Biochemist: The target is an archaeal rubrerythrin diiron-binding domain-containing protein: MTETDQANQVLAKALKMERFRYNFFSLLEEQADDAETRMLFSQIAAEEGKHCDLFTLELELMGEEIIDETDYKSEGTFGMGVTKIARKGPSMVLLYAILVKRRIIDFYIASVDKINNSWTKMFISELIGHEEKHVRMLREKLAKVQSAV

The starting minibinder is: RRRRRRRRRSRRRLKRVLRRILKILARRGGNRRSQRLMDRAERLIEALDASPDGVGDEDILDRLRRLLRELRQ

In silico complex, binder last:
């Protein structure tokens, strides 16, 4: 397997994960009870959409032909999982959102070691930083929700 | 002939990426930063159109990669 093939595999998987997360945070936004939380999830969903754009551009630059898929709602069992978590209250929603973000960060960290392409490595490293910012924002909101109870 | 076709395919790929960048930036709105990035993308397309296939493509690719880095912000 070439370095290009390894980078393609990482980026293709990342795009798939980002598409799921775009839908995940969009559903959380729809179910949010308060305006501050809704705005936070709206912001995160918009950023996930930007990440989808970036992974698409990188894959196309490598020669892949990417078909735009905007309807992730066909992931119906995922949507039911989001609804079940939303019923458990805002703290559980935020905790689960943090866990979802940790999973992609862990994937990026594990994948960076497998990538020798310096441009792709830099791209993934910058995304790790951006995702860590989102985790900090979610943790701050979680602390507010827990202290207001 | 094989080299010539490969260069044309590579150039078409670069222009496709640049056009997608323009579409993304137009969707994000007309702030000064987005317009500056759109101008850069358009100049890169013009550079590809103005030069023989393969000439200067490494420089254009490097400039495209820097443009992509700016988009991440």
């Amino acid at each position: 397997m070439t370095e290009t093939d390894q980078a393609n595999q990482v980026l293709a998987k990342a795009l798939k994960m980002e598409r799921f997360r775009y839908n995940f945070f969009s559903l959380l936004e729809e179910q949010a009870d308060d305006a501050e939380t809704r705005m936070l999830f709206s912001q995160i969903a918009a950023e996930e959409g930007k990440h989808c754009d970036l992974f698409t551009l990188e894959l196309e630059l490598m020669g892949e032909e990417i078909i735009d898929e905007t309807d992730y709602k066909s992931e119906g069992t995922f949507g039911m999982g989001v609804t079940k978590i939303a019923r458990k209250g805002p703290s559980m929603v935020l905790l689960y959102a943090i866990l979802v973000k940790r999973r992609i960060i862990d994937f990026y960290i594990a994948s960076v070691d497998k990538i020798n392409n310096s441009w792709t490595k830099m791209f993934i490293s910058e995304l790790i930083g951006h995702e860590e910012k989102h985790v900090r924002m979610l943790r701050e909101k979680l602390a507010k929700v827990q202290s207001a109870v | 002939r094989r080299r010539r076709r490969r260069r044309r395919r590579s150039r078409r790929r670069l222009k496709r990426v640049l056009r997608r960048i323009l579409k993304i930036l137009a969707r994000r709105g007309g702030n000064r930063r987005s317009q500056r990035l759109m101008d850069r993308a358009e100049r890169l397309i013009e550079a590809l159109d103005a030069s023989p296939d393969g000439v200067g493509d490494e420089d254009i690719l490097d400039r495209l990669r820097r443009l992509l880095r700016e988009l991440r912000q």

Structural biologist: All structures and effects here are computed, and none has been confirmed by experiment.

Biochemist: What does Arg66Glu + Leu71Glu do to the binder?

Structural biologist: Predicted binding is much weaker, and the mutant has no reliable pose. Both sites are in binder helix 3, where Arg66 has no lasting contact and Leu71 grazes target Leu54 and Leu57. Adding negative charge near those leucines, on an already acidic target, is plausibly costly.

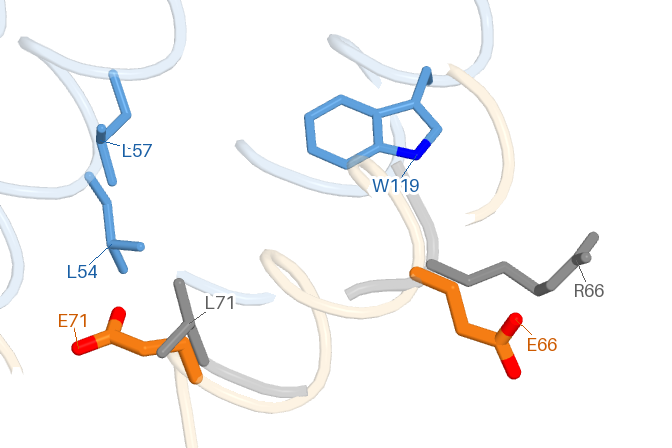
Arg66Glu + Leu71Glu near target Leu54, Leu57 and Trp119, with old side chains gray, new ones orange and target residues blue. Each close-up shows one of several predicted models, with close polar atoms joined by dashes; a bond that most other predictions lack is treated as absent in the text.

Biochemist: And Ile24Phe + Arg65Met?

Structural biologist: The pair is predicted to be very harmful. In the template, Ile24 of helix 1 rests on target Asp53 and Leu57, while Arg65 of helix 3 lies against target Leu61 and Trp119. The mutant cannot be placed with confidence, so the cause stays open.

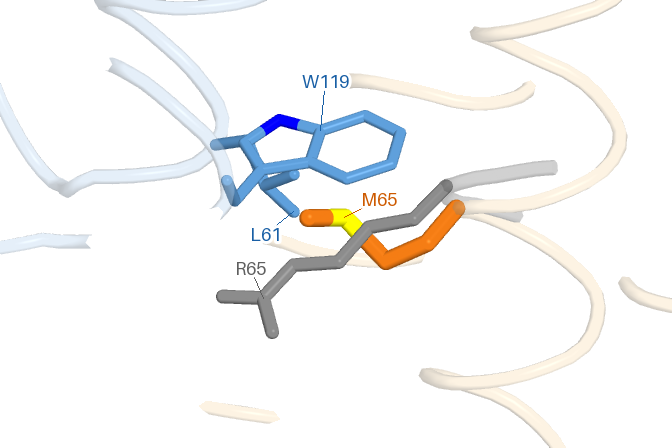
Arg65Met beside target Leu61 and Trp119.

Biochemist: How about two aromatics, Arg13Phe + Arg65Phe?

Structural biologist: They are predicted to diminish binding sharply, again leaving no dependable pose. Arg13, in helix 1, packs against target Glu60 and Leu61 and hydrogen-bonds to the latter's backbone. A phenylalanine side chain cannot make that bond, though the change at 65 may matter too.

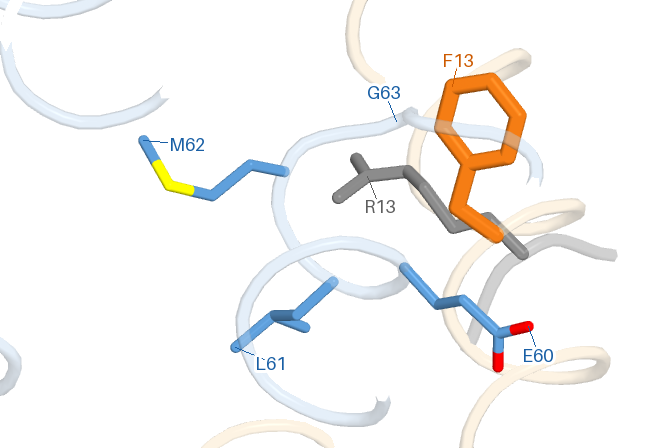
Arg13Phe near target Glu60, Leu61, Met62 and Gly63.

Biochemist: What comes of Arg27Lys + Leu64Glu?

Structural biologist: Predicted binding is weaker. Arg27 in helix 1 forms a salt bridge with target Asp53, which the shorter lysine fails to keep despite having the same charge. Position 64 in helix 3 only brushes target Leu61 either way, but a carboxylate may suit that greasy neighbor poorly.

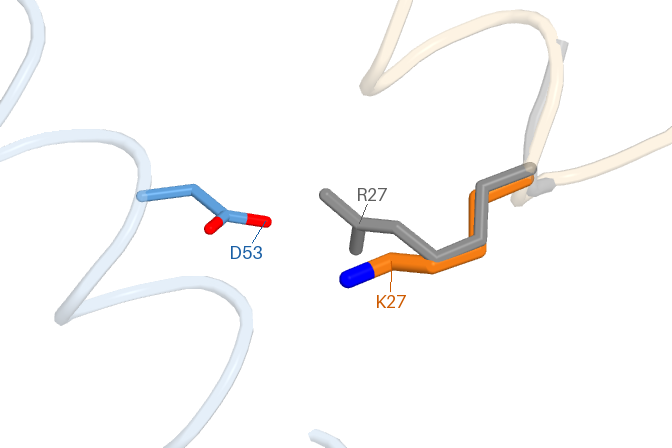
Arg27Lys beside target Asp53.

Biochemist: And Leu71Ala + Arg72His?

Structural biologist: That is predicted to be very harmful. Ala71 loses touch with the target. Arg72, at the end of helix 3, lies on target Leu54 and Phe123 and pairs with Glu126. Histidine keeps Leu54, hydrogen-bonds to target His51 and meets His130, but gives up Phe123 and the salt bridge. Binder Arg13 also loses its backbone bond, and the new contacts apparently don't compensate.

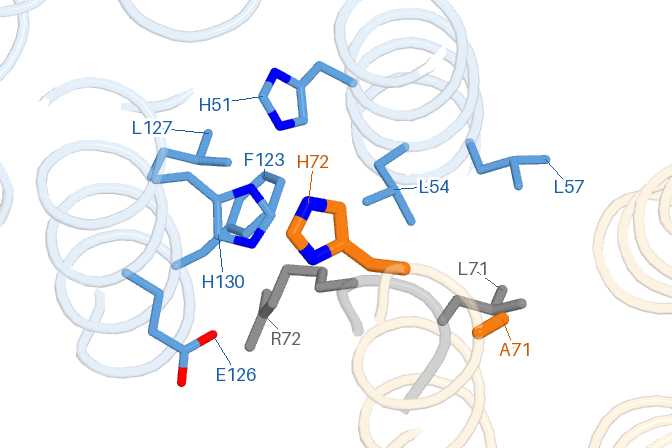
Leu71Ala + Arg72His near target His51, Leu54, Leu57, Phe123, Glu126 and His130.

Biochemist: What about Arg13Phe + Leu61Met?

Structural biologist: Predicted binding is far weaker, with no trustworthy pose. The binder's Leu61, in helix 3, normally touches the target's own Leu61. Methionine is a mild substitute, so suspicion falls on the recurring Arg13Phe, although it never appears alone.

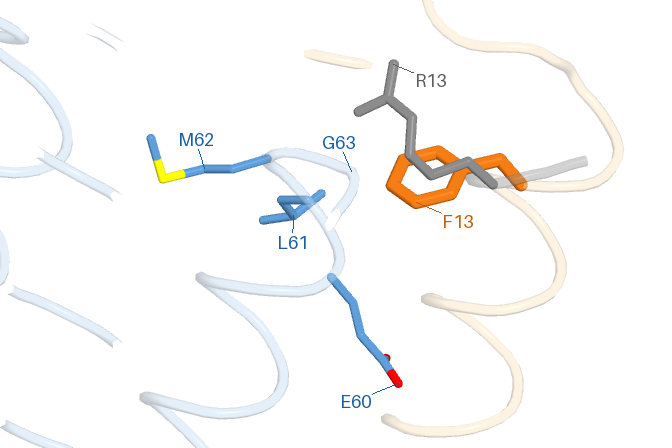
Arg13Phe with target Glu60, Leu61, Met62 and Gly63.

Biochemist: How does Arg20Ala + Arg28Tyr fare?

Structural biologist: It is predicted to diminish binding. Both sites are in helix 1. Arg20 stretches over target Thr56 and Leu57 to a salt bridge with Glu60, whereas alanine hardly reaches Leu57. Tyr28 trades arginine's packing on target Lys50 for a glancing touch on Asp53. Binder Arg16 picks up Glu60, but Arg13's backbone bond goes, so lost packing and hydrogen bonding may outweigh the replacement bridge.

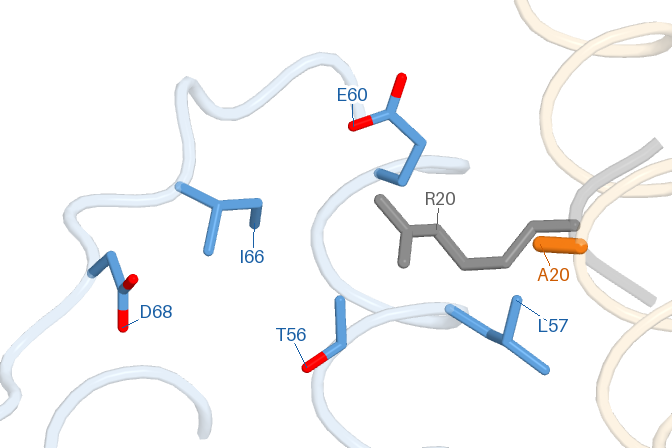
Arg20Ala near target Thr56, Leu57 and Glu60.

Biochemist: And Leu14Ile + Leu68Val?

Structural biologist: These are predicted to be harmless, with no clear gain, so the template stays. Position 14 in helix 1 loses only a faint contact with target Leu61. Position 68 in helix 3 shifts from target Leu57 to Leu61. Exchanging one hydrophobic contact for another probably costs little.

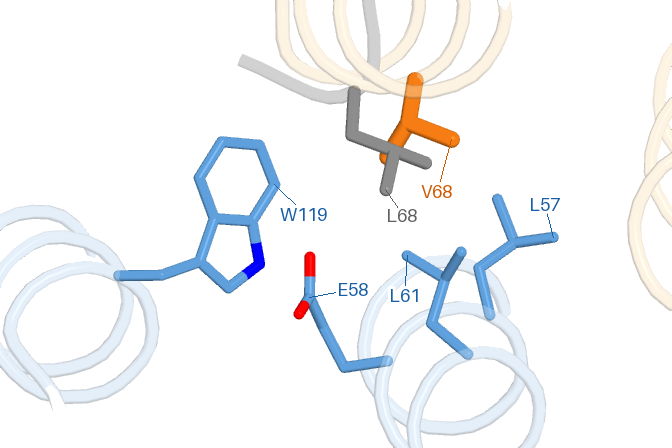
Leu68Val near target Leu57, Glu58, Leu61 and Trp119.

Biochemist: What happens with Arg27Lys + Leu71Pro?

Structural biologist: Predicted binding is drastically weaker, and the pose is uncertain. Lys27 has already failed once to hold target Asp53. Proline lacks the backbone NH that a helix needs, so it may also distort helix 3 near target Leu54 and Leu57.

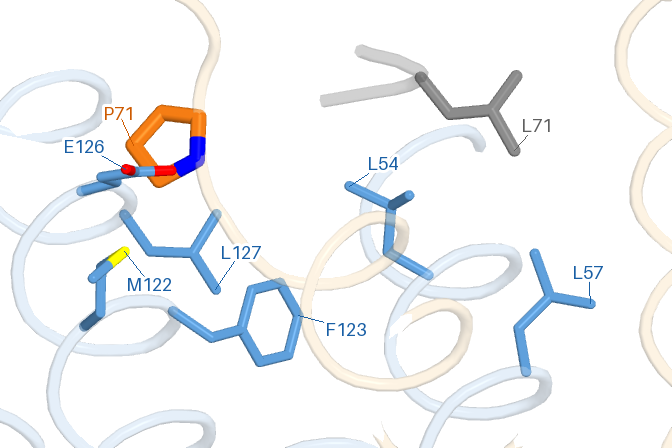
Leu71Pro, laid onto the template's pose, near target Leu54, Leu57 and Phe123.

Biochemist: And Ile24His + Arg69Lys?

Structural biologist: The combination is predicted to be very harmful. His24 gains a hydrogen bond to target Asp53 but leaves Leu57. In helix 3, Lys69 settles against target Met122 instead of making arginine's salt bridge with Glu126. Either the lost hydrophobic cover or the lost charge pair could be responsible.

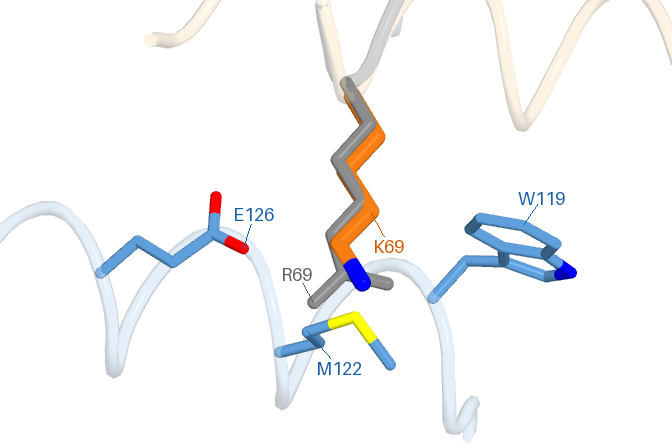
Arg69Lys near target Trp119, Met122 and Glu126.

Biochemist: What of Arg20Tyr + Arg72Lys?

Structural biologist: They are predicted to diminish binding greatly, and no convincing pose emerges. These arginines bridge to target Glu60 and Glu126, respectively. Tyrosine has no charge and lysine lacks the broad guanidinium group, so both anchors may suffer.

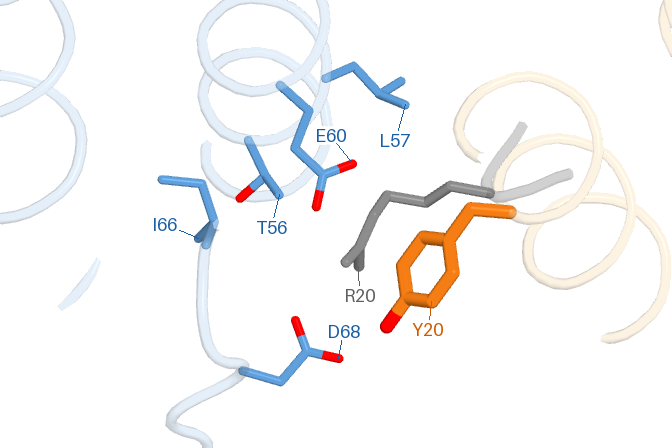
Arg20Tyr, overlaid on the template's pose, near target Thr56, Leu57 and Glu60.

Biochemist: How about Leu14Phe + Arg72Val?

Structural biologist: Predicted binding is weaker. Phe14 sits more fully on target Leu61 than leucine does, and Val72 touches target Leu54, Leu127 and His130. However, position 72 loses Phe123 and its bridge to Glu126, which suggests that hydrophobic contact alone cannot replace this arginine.

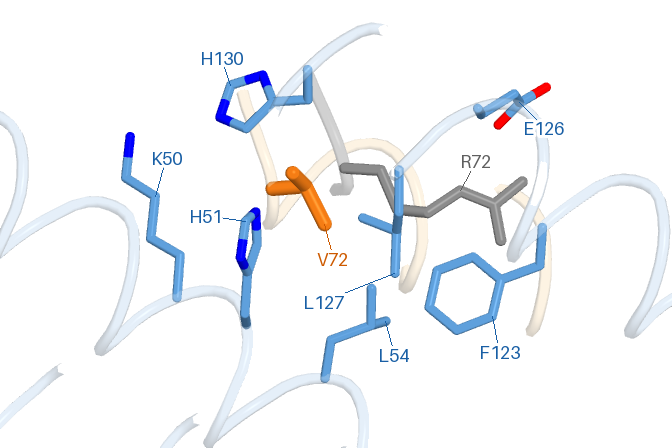
Arg72Val among target Leu54, Phe123, Glu126, Leu127 and His130.

Biochemist: And Val17Ala + Arg69Ile?

Structural biologist: That mutant is predicted to be harmful. Val17 in helix 1 covers target Glu60 and Leu61, while alanine retains only Leu61. Ile69 finds target Trp119 but cannot pair with Glu126. Thinner packing and the missing bridge may both contribute.

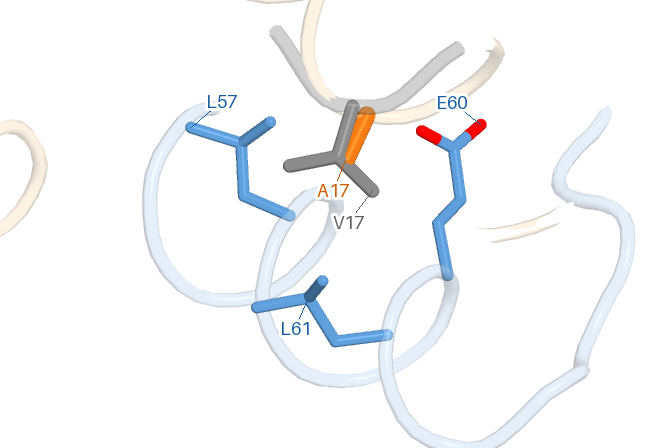
Val17Ala near target Leu57, Glu60 and Leu61.

Biochemist: What does Arg13Ile + Arg65Trp give?

Structural biologist: Much weaker predicted binding. Ile13 merely skims target Glu60, Leu61 and Gly63, without the backbone hydrogen bond. Trp65 keeps target Leu61 but loses Trp119. Arginine's long, flexible chain may fit these sites better than a branched or rigid one.

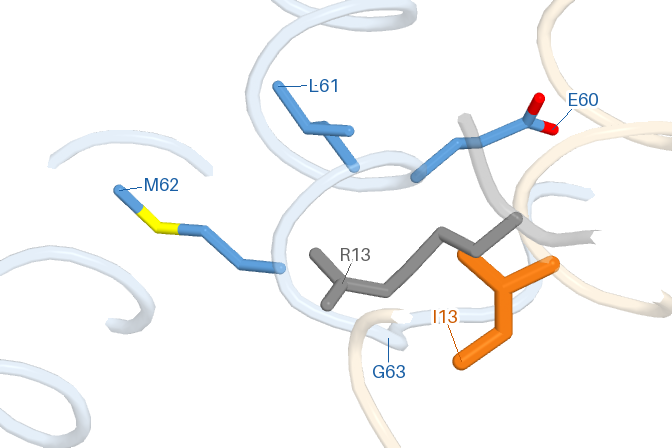
Arg13Ile near target Glu60, Leu61, Met62 and Gly63.

Biochemist: And Ile24Met + Arg65Ser?

Structural biologist: These are predicted to diminish binding severely. Met24 keeps target Asp53 but, like histidine, misses Leu57. Ser65 drops target Leu61 and scarcely reaches Trp119. Binder Arg72 loses its bridge to Glu126 and Arg13 its backbone bond, so the disturbance seems to spread across the interface.

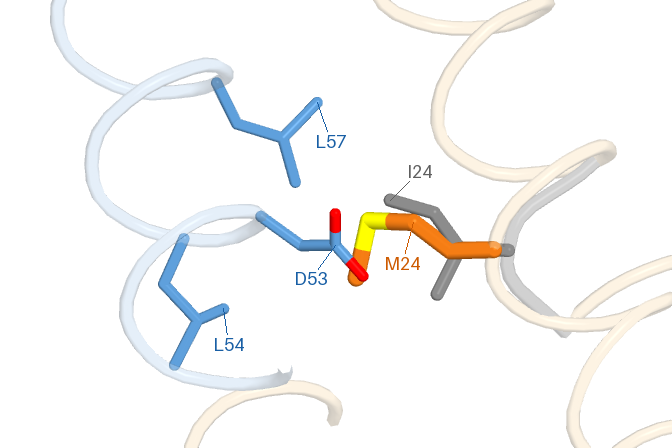
Ile24Met near target Asp53, Leu54 and Leu57.

Biochemist: What about Arg66Phe + Glu70Asp?

Structural biologist: The pair is predicted to be helpful and becomes the new template. Neither original helix 3 residue holds the target steadily. Phe66 now packs against target Trp119, while Asp70 stays out of contact. That aromatic pairing, added without sacrificing an existing contact, is the likely reason, though neither mutation appears alone.

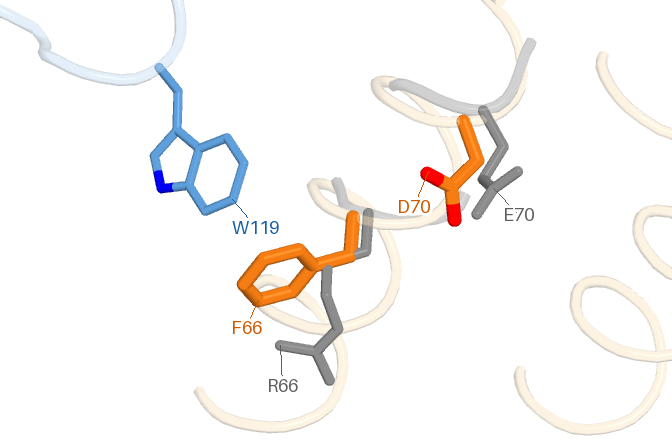
Arg66Phe + Glu70Asp with target Trp119.

Biochemist: On that template, what does Arg28Trp + Leu71Met do?

Structural biologist: It is predicted to boost binding, and both mutations carry forward. Trp28 keeps target Lys50, adds Leu54 and hydrogen-bonds to Asp53. An indole offers a broad face and an NH donor, a combination suited to this mixed patch. Met71 extends leucine's contact with target Leu54 to Leu57 as well. Binder Arg20 loses some packing while Arg16 gains a bridge to target Glu60. The two mutations' shares can't be separated.

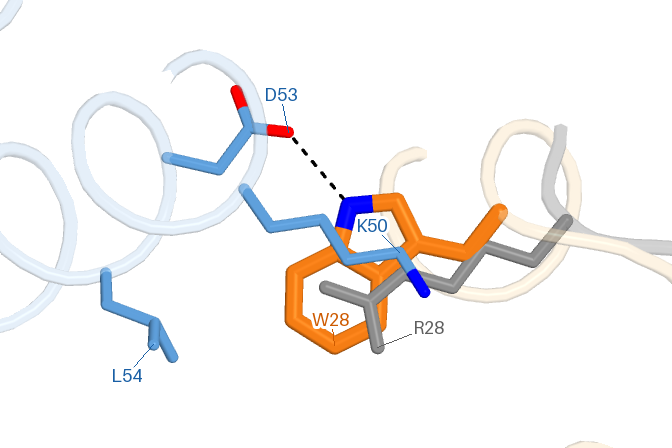
Arg28Trp with target Lys50, Asp53 and Leu54.

Biochemist: And Arg13Tyr + Arg72Glu?

Structural biologist: Predicted binding is far weaker than the template's. Tyr13 hydrogen-bonds to the backbone of target Glu60 and Gly63 but leaves Leu61. Arg72 now bridges to both target Glu58 and Glu126. Glutamate keeps the packing on Leu54 and Phe123, yet forfeits those bridges and puts a like charge beside Glu126, probably a heavy penalty. Binder Met71 also slips off target Leu57.

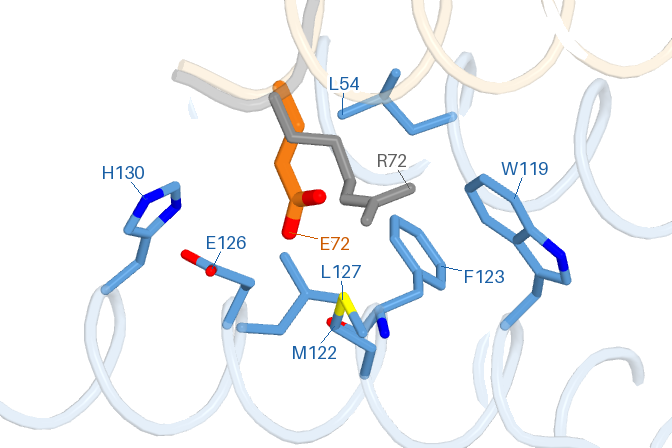
Arg72Glu near target Leu54, Phe123, Glu126 and His130.

Biochemist: Which design comes out best overall?

Structural biologist: The one carrying Arg28Trp + Arg66Phe + Glu70Asp + Leu71Met. Its interface is confidently modelled, and predicted binding is much stronger than at the start.

Its sequence is: RRRRRRRRRSRRRLKRVLRRILKILARWGGNRRSQRLMDRAERLIEALDASPDGVGDEDILDRLRFLLRDMRQ

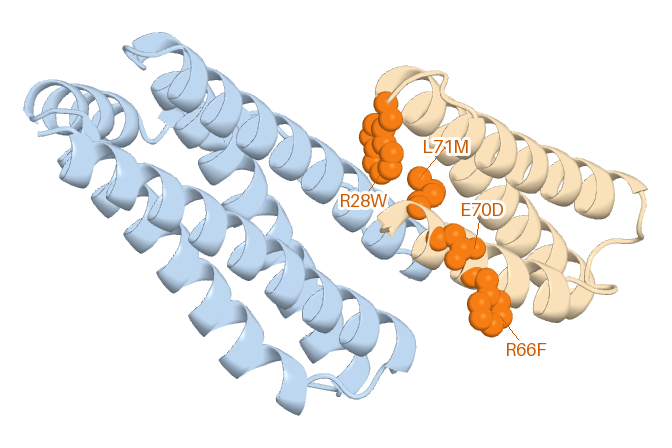
The final complex, target pale blue and binder pale orange, with side chains that differ from the start as orange spheres.

Biochemist: So what does this target want from a binder?

Structural biologist: The predictions favor hydrophobic cover for target Leu54, Leu57 and Leu61, supplied by binder Val17, Ile21, Ile24, Leu61, Leu64, Leu68 and Met71. Aromatics suit the edges, with binder Trp28 by target Lys50, Asp53 and Leu54, and Phe66 on target Trp119.

Around that core they favor arginines facing the target's acids: binder 16 and 20 at Glu60, 27 at Asp53, and 72 at Glu58 and Glu126. Binder Arg13, Arg65 and Arg69 look worth keeping for their reach, with 13 packing near target Leu61, and 65 and 69 on Trp119.

Since the mutations all come in pairs, individual blame is tentative. Still, the predictions argue against replacing those arginines, even with lysine, against losing position 24's contact with target Leu57, against alanine at 17 or 71 and proline at 71, and against glutamate facing the target's leucines or acids.